A surface that mixes lysines, exposed hydrophobic side chains and open backbone poses a chemical problem: a binder must cover the greasy parts while replacing the water it strips from the polar ones. Here the surface belongs to a phage protein from Bacillota, and the binder is a nanobody. All structures are modelled, and every binding verdict is a prediction drawn from them, not a measurement.

Target: MMNINDFILSFAKAIKADSFFENIKIIKPYPNVSFAGEIKHTIVTIGLGEVDVLPEQLGDTSKYASIKINADIYVPKDKPDFANEVLVNICRVSQKFNFIGIKAEPISYSKYVKGYVLKCVLNINANVDFGGESGE

Starting nanobody: QVQLVESGGGLVQAGGSLRLSCAASGITFDDYEMGWYRQAPGKERELVAGIILDVDLPYYADSVKGRFTISRDNAKNTVYLQMNSLKPEDTAVYYCAAGRDMEDGDIYWGQGTQVTVSS

Numbering is sequential along each chain, not by an antibody scheme. Initially, the binder's CDR2 covers target Ile27, Phe35 and their neighbours, while binder Pro58, Tyr60 and Asp62 pair with the target's backbone. Each variant is compared with the reference, the best design so far.

## D56S and E103N

With D56S in CDR2 and E103N in CDR3, predicted affinity falls below that of the starting reference. Binder Asp56 only grazes target Glu38, and binder Glu103 has no stable partner, yet the variant cannot be placed reliably on the target. The contacts do not explain this loss.

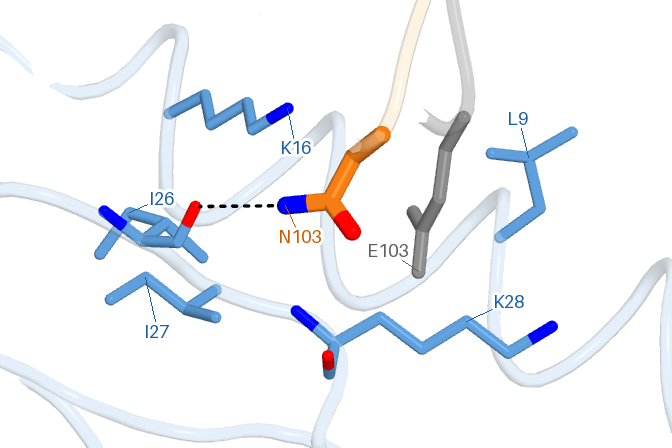
E103N near target Lys16, Ile27 and Lys28, with the old side chain gray, the new one orange and target residues blue. Only one of the repeated predictions is pictured each time, with dashes for its possible hydrogen bonds; the text goes by what most predictions agree on, which may be fewer bonds.

## P58A and D104S

It seems that P58A in CDR2 and D104S in CDR3 are together inconsequential for predicted binding. Alanine gives up proline's packing against target Ala36 and Gly37 but keeps the backbone hydrogen bond to Ala36, which may matter more. Neither residue at binder position 104 makes a lasting contact. The reference stays.

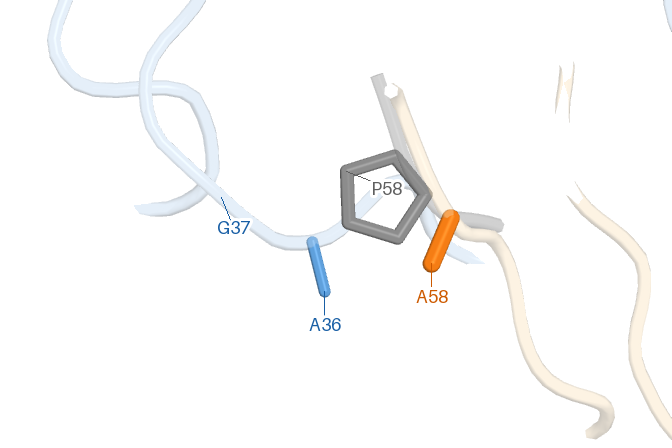
P58A beside target Ala36 and Gly37.

## L57R and Y59T

The prediction for L57R with Y59T, both in CDR2, is a large loss. Binder Leu57 rests against target Phe35, Gly37, Ile39 and Ile43, while binder Tyr59 covers target Tyr30, Val33 and Phe35. The variant finds no convincing pose. Adding a charge and removing a ring could each spoil this largely hydrophobic patch.

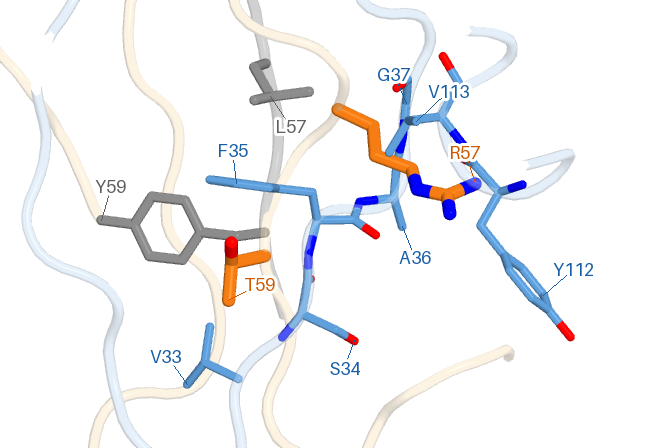
L57R and Y59T laid onto the reference pose, near target Val33, Phe35 and Gly37.

## L57Q

Given L57Q alone, the binder is expected to bind better. Glutamine still lies against target Phe35, Ile39 and Ile43, and adds hydrogen bonds to the backbone of Ala36 and Gly37. Its methylenes apparently serve the greasy surface while its amide satisfies the polar rim. This variant becomes the reference.

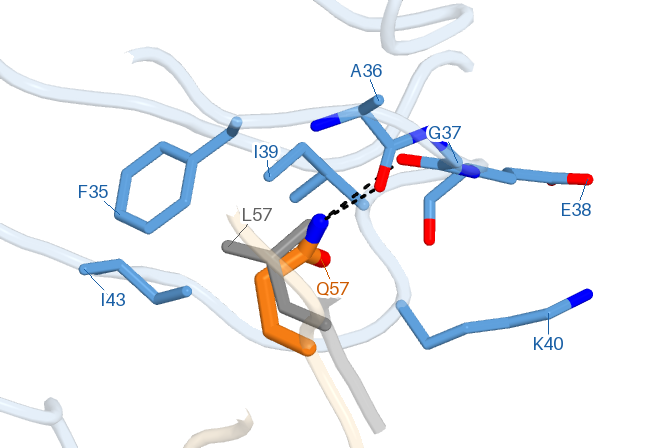
L57Q among target Phe35, Ala36, Gly37, Ile39 and Ile43.

## Q57P

In the Q57P variant, modelled binding is far weaker than in the reference. No reliable pose emerges. Proline cannot reproduce glutamine's hydrogen bonds, and its ring may distort CDR2 just where the two backbones pair.

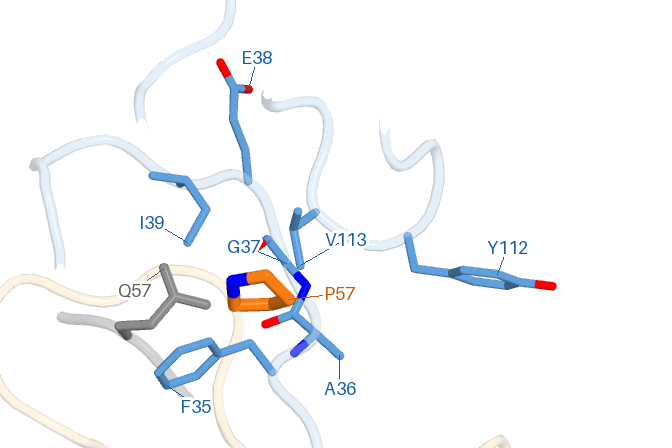
Q57P laid onto the reference pose, near target Phe35, Ala36 and Gly37.

## Q57I and M102L

Predicted affinity diminishes with Q57I plus the CDR3 mutation M102L. Isoleucine keeps the hydrophobic contacts but forfeits the hydrogen bonds to target Ala36 and Gly37. Leucine retains methionine's contacts with target Ile26, Ile27 and Lys28 but loses Ala12, and binder Asp101 loses its salt bridge to target Lys25. Either mutation could be responsible, and the reference stays.

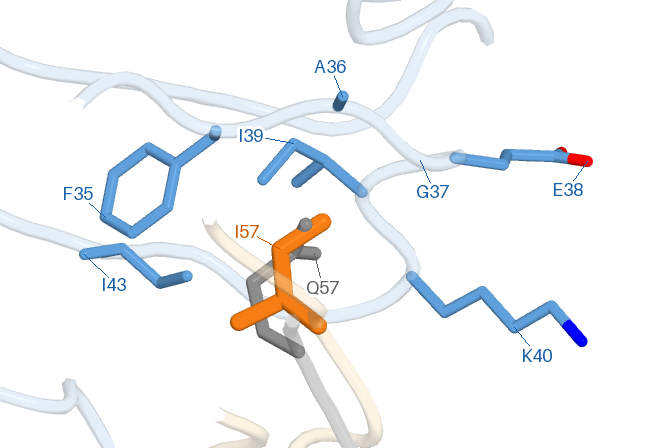
Q57I beside target Phe35, Gly37, Ile39 and Ile43.

## E33R and M102F

E33R in CDR1 and M102F in CDR3 appear highly favorable to predicted binding. Binder Glu33 hardly reaches the target, whereas arginine lies against target Ile27 and Tyr30 and hydrogen-bonds to Tyr30 and the backbone of Lys28. Phenylalanine keeps methionine's partners and adds target Leu9, Lys16 and Ile46, spanning a patch between helix and strand. Both mutations plausibly help by extending the interface beyond CDR2, and both enter the reference.

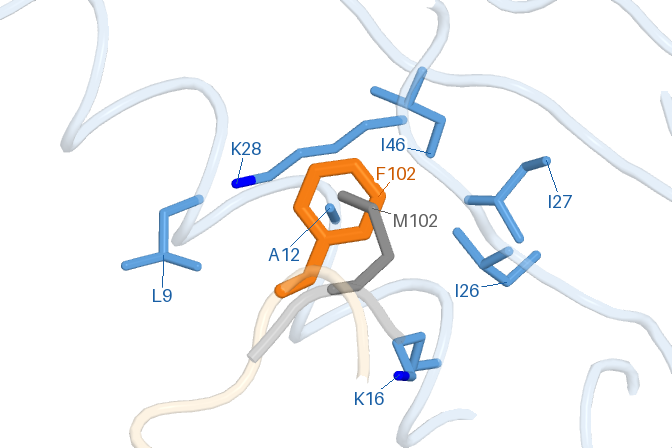
M102F among target Leu9, Ala12, Lys16, Ile26, Ile27 and Ile46.

## D31S and E103D

The computed verdict on D31S in CDR1 with E103D in CDR3 is essentially no change. Binder Asp31's salt bridge to target Lys25 disappears, as does binder Glu103's to target Lys16. Such pairs may be worth little because water solvates the separated charges well. Neither mutation is kept.

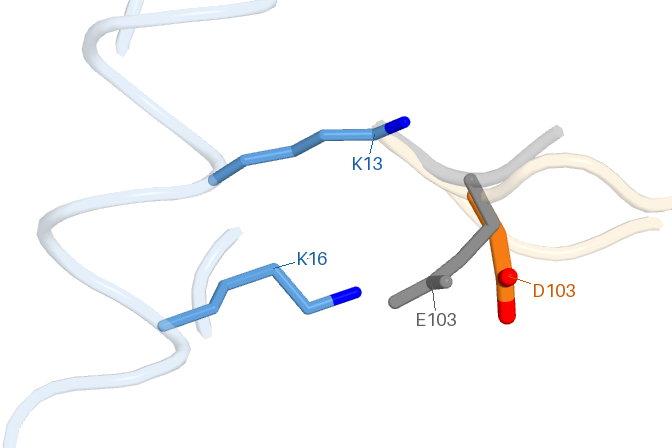
E103D near target Lys13 and Lys16.

## Q57I alone

If the reference receives only Q57I, it is predicted to bind worse. Isoleucine touches target Phe35 and Ile39 but loses Ile43 and the hydrogen bond to the Ala36 backbone. With the mutation now isolated, the inference is firmer: this position rewards a polar tip over a purely hydrophobic side chain.

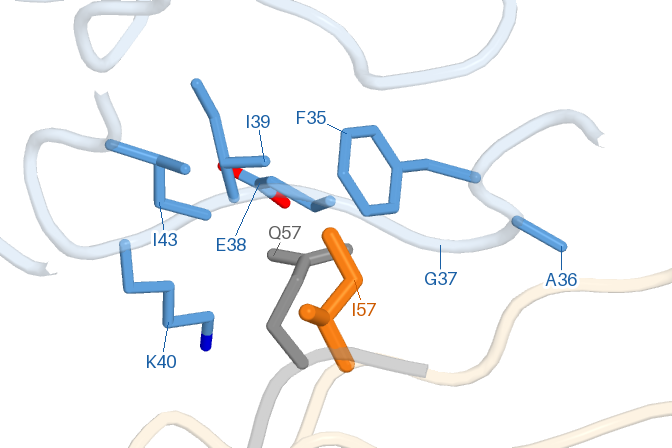
Q57I near target Phe35, Ala36, Ile39 and Ile43.

## R100K

In the R100K variant, predicted binding is about as strong as in the reference. Neither side chain at this CDR3 position engages the target steadily, and the charge is conserved, so a neutral result makes sense. The binder keeps Arg100.

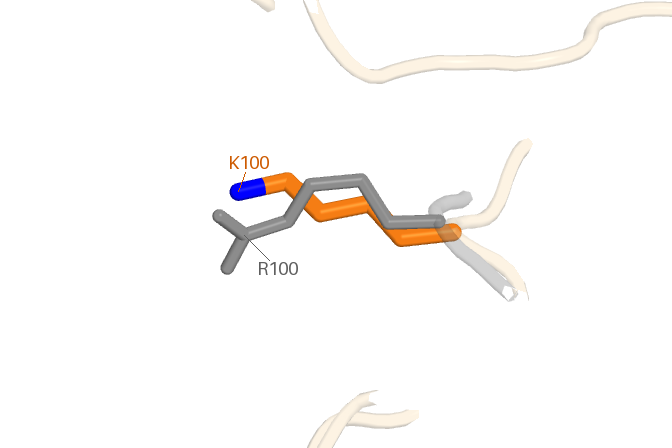
R100K, with no target residue close enough to draw.

## D31Q and F102D

Computed affinity drops with D31Q and F102D. Binder position 31 loses its salt bridge to target Lys25, a loss tolerated in the serine variant, so suspicion falls on position 102. There, aspartate pairs with target Lys16 but abandons all of the ring's packing. A salt bridge seems a poor substitute for hydrophobic burial, and the reference stands.

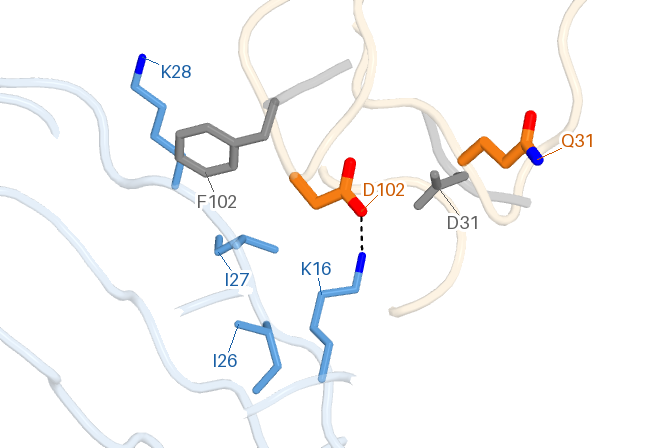
F102D and D31Q, with the reference binder laid onto the new pose, near target Lys16, Ile26, Ile27 and Lys28.

## D30N and F102L

Placed in the reference, D30N in CDR1 and F102L in CDR3 seem favorable to modelled binding. Binder position 30 loses a backbone hydrogen bond with target Lys25. Leucine covers less than phenylalanine but holds target Leu9, Ala12, Ile26 and Ile27. Meanwhile, binder Tyr59 regains target Tyr30, and binder Asp101 regains its salt bridge to target Lys25. The mutated residues' own contacts do not explain the gain, though a smaller side chain may let neighbours settle. Both mutations are carried forward.

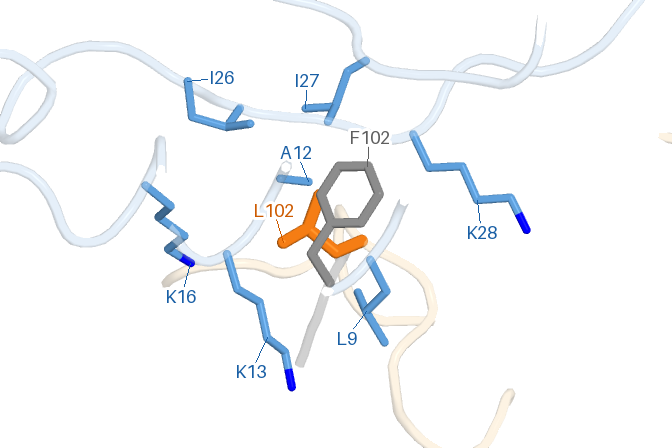
F102L among target Leu9, Ala12, Ile26 and Ile27.

## V55F and Y59L

The prediction for the CDR2 pair V55F and Y59L is a large loss. Phenylalanine keeps valine's contacts with target Lys25 and His41 and adds Ile43. Leucine holds target Val33 and Phe35 but misses Tyr30. The binder's CDR1 also loses polar contacts. The missing tyrosine is a likely cause, although extra bulk at position 55 could contribute.

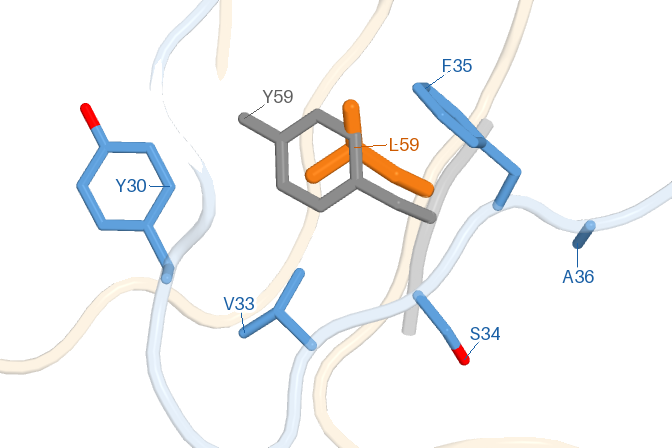
Y59L beside target Tyr30, Val33 and Phe35.

## Y59R

Given Y59R alone, the binder is expected to bind far worse. Arginine still touches target Phe35 and hydrogen-bonds to the Asn32 backbone, but no longer covers Tyr30 or Val33. This single mutation suggests that the patch needs tyrosine's broad ring more than an extra hydrogen bond.

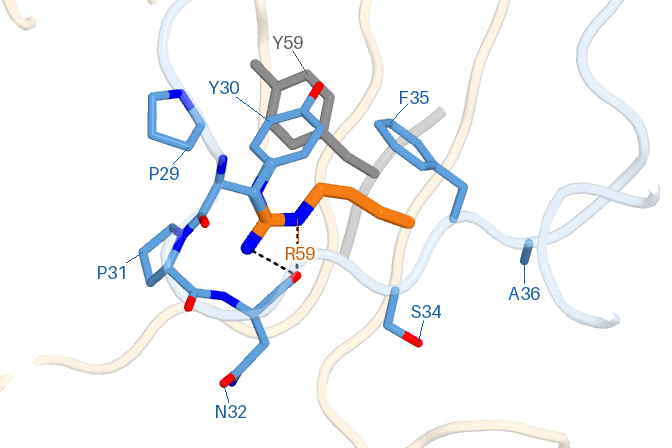
Y59R near target Tyr30, Asn32 and Phe35.

## R33E and L102F

In the variant with R33E and L102F, modelled binding is far weaker than in the reference. Glutamate merely brushes target Ile27, losing arginine's hold on target Tyr30 and the Lys28 backbone. Phenylalanine adds contacts with target Lys28 and Ile46. Since it served well in an earlier reference, losing binder Arg33 is probably the larger cost, though no variant isolates it.

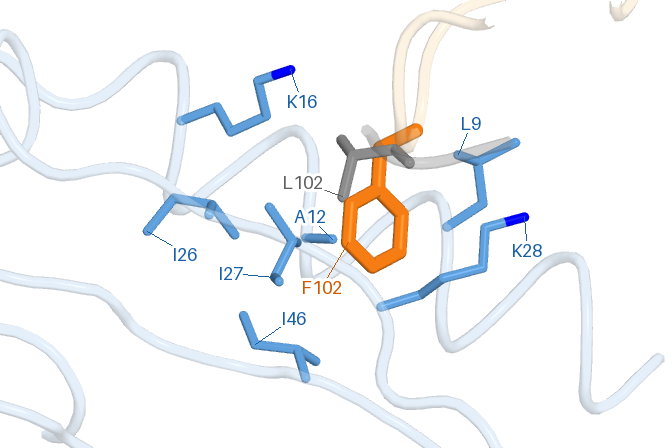
L102F among target Leu9, Ala12, Ile27, Lys28 and Ile46.

## What the target wants

The best design carries D30N, E33R, L57Q and M102L, and is predicted to bind far better than the start.

Final nanobody: QVQLVESGGGLVQAGGSLRLSCAASGITFNDYRMGWYRQAPGKERELVAGIILDVDQPYYADSVKGRFTISRDNAKNTVYLQMNSLKPEDTAVYYCAAGRDLEDGDIYWGQGTQVTVSS

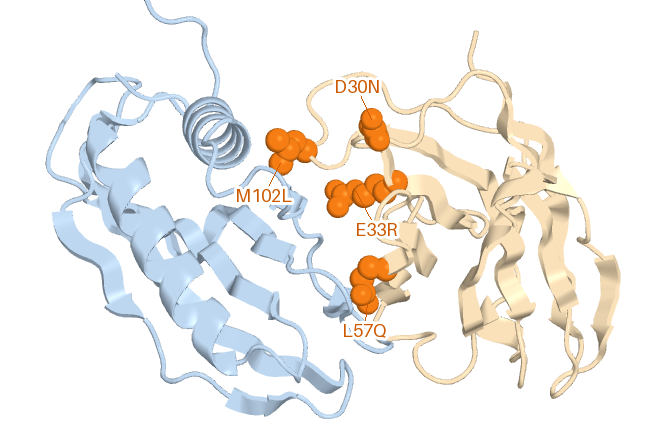
The final complex, with the target pale blue, the binder pale orange and side chains that differ from the start as orange spheres.

The predictions favor a binder that pairs with the target's backbone around Ser34 and Ala36 and covers the hydrophobic patches nearby. On the binder, they favor tyrosine at 59 for broad packing, and glutamine at 57 for packing combined with hydrogen bonds. From paired mutations, they also favor arginine at 33, reaching target Tyr30 and the Lys28 backbone, and a hydrophobic residue such as leucine at 102.

Binder positions 31, 58, 100 and 104 appear more forgiving, and individual salt bridges seem secondary despite the target's many lysines. The changes to avoid are proline or isoleucine at 57, loss of the ring at 59, and probably acidic residues at 33 or 102.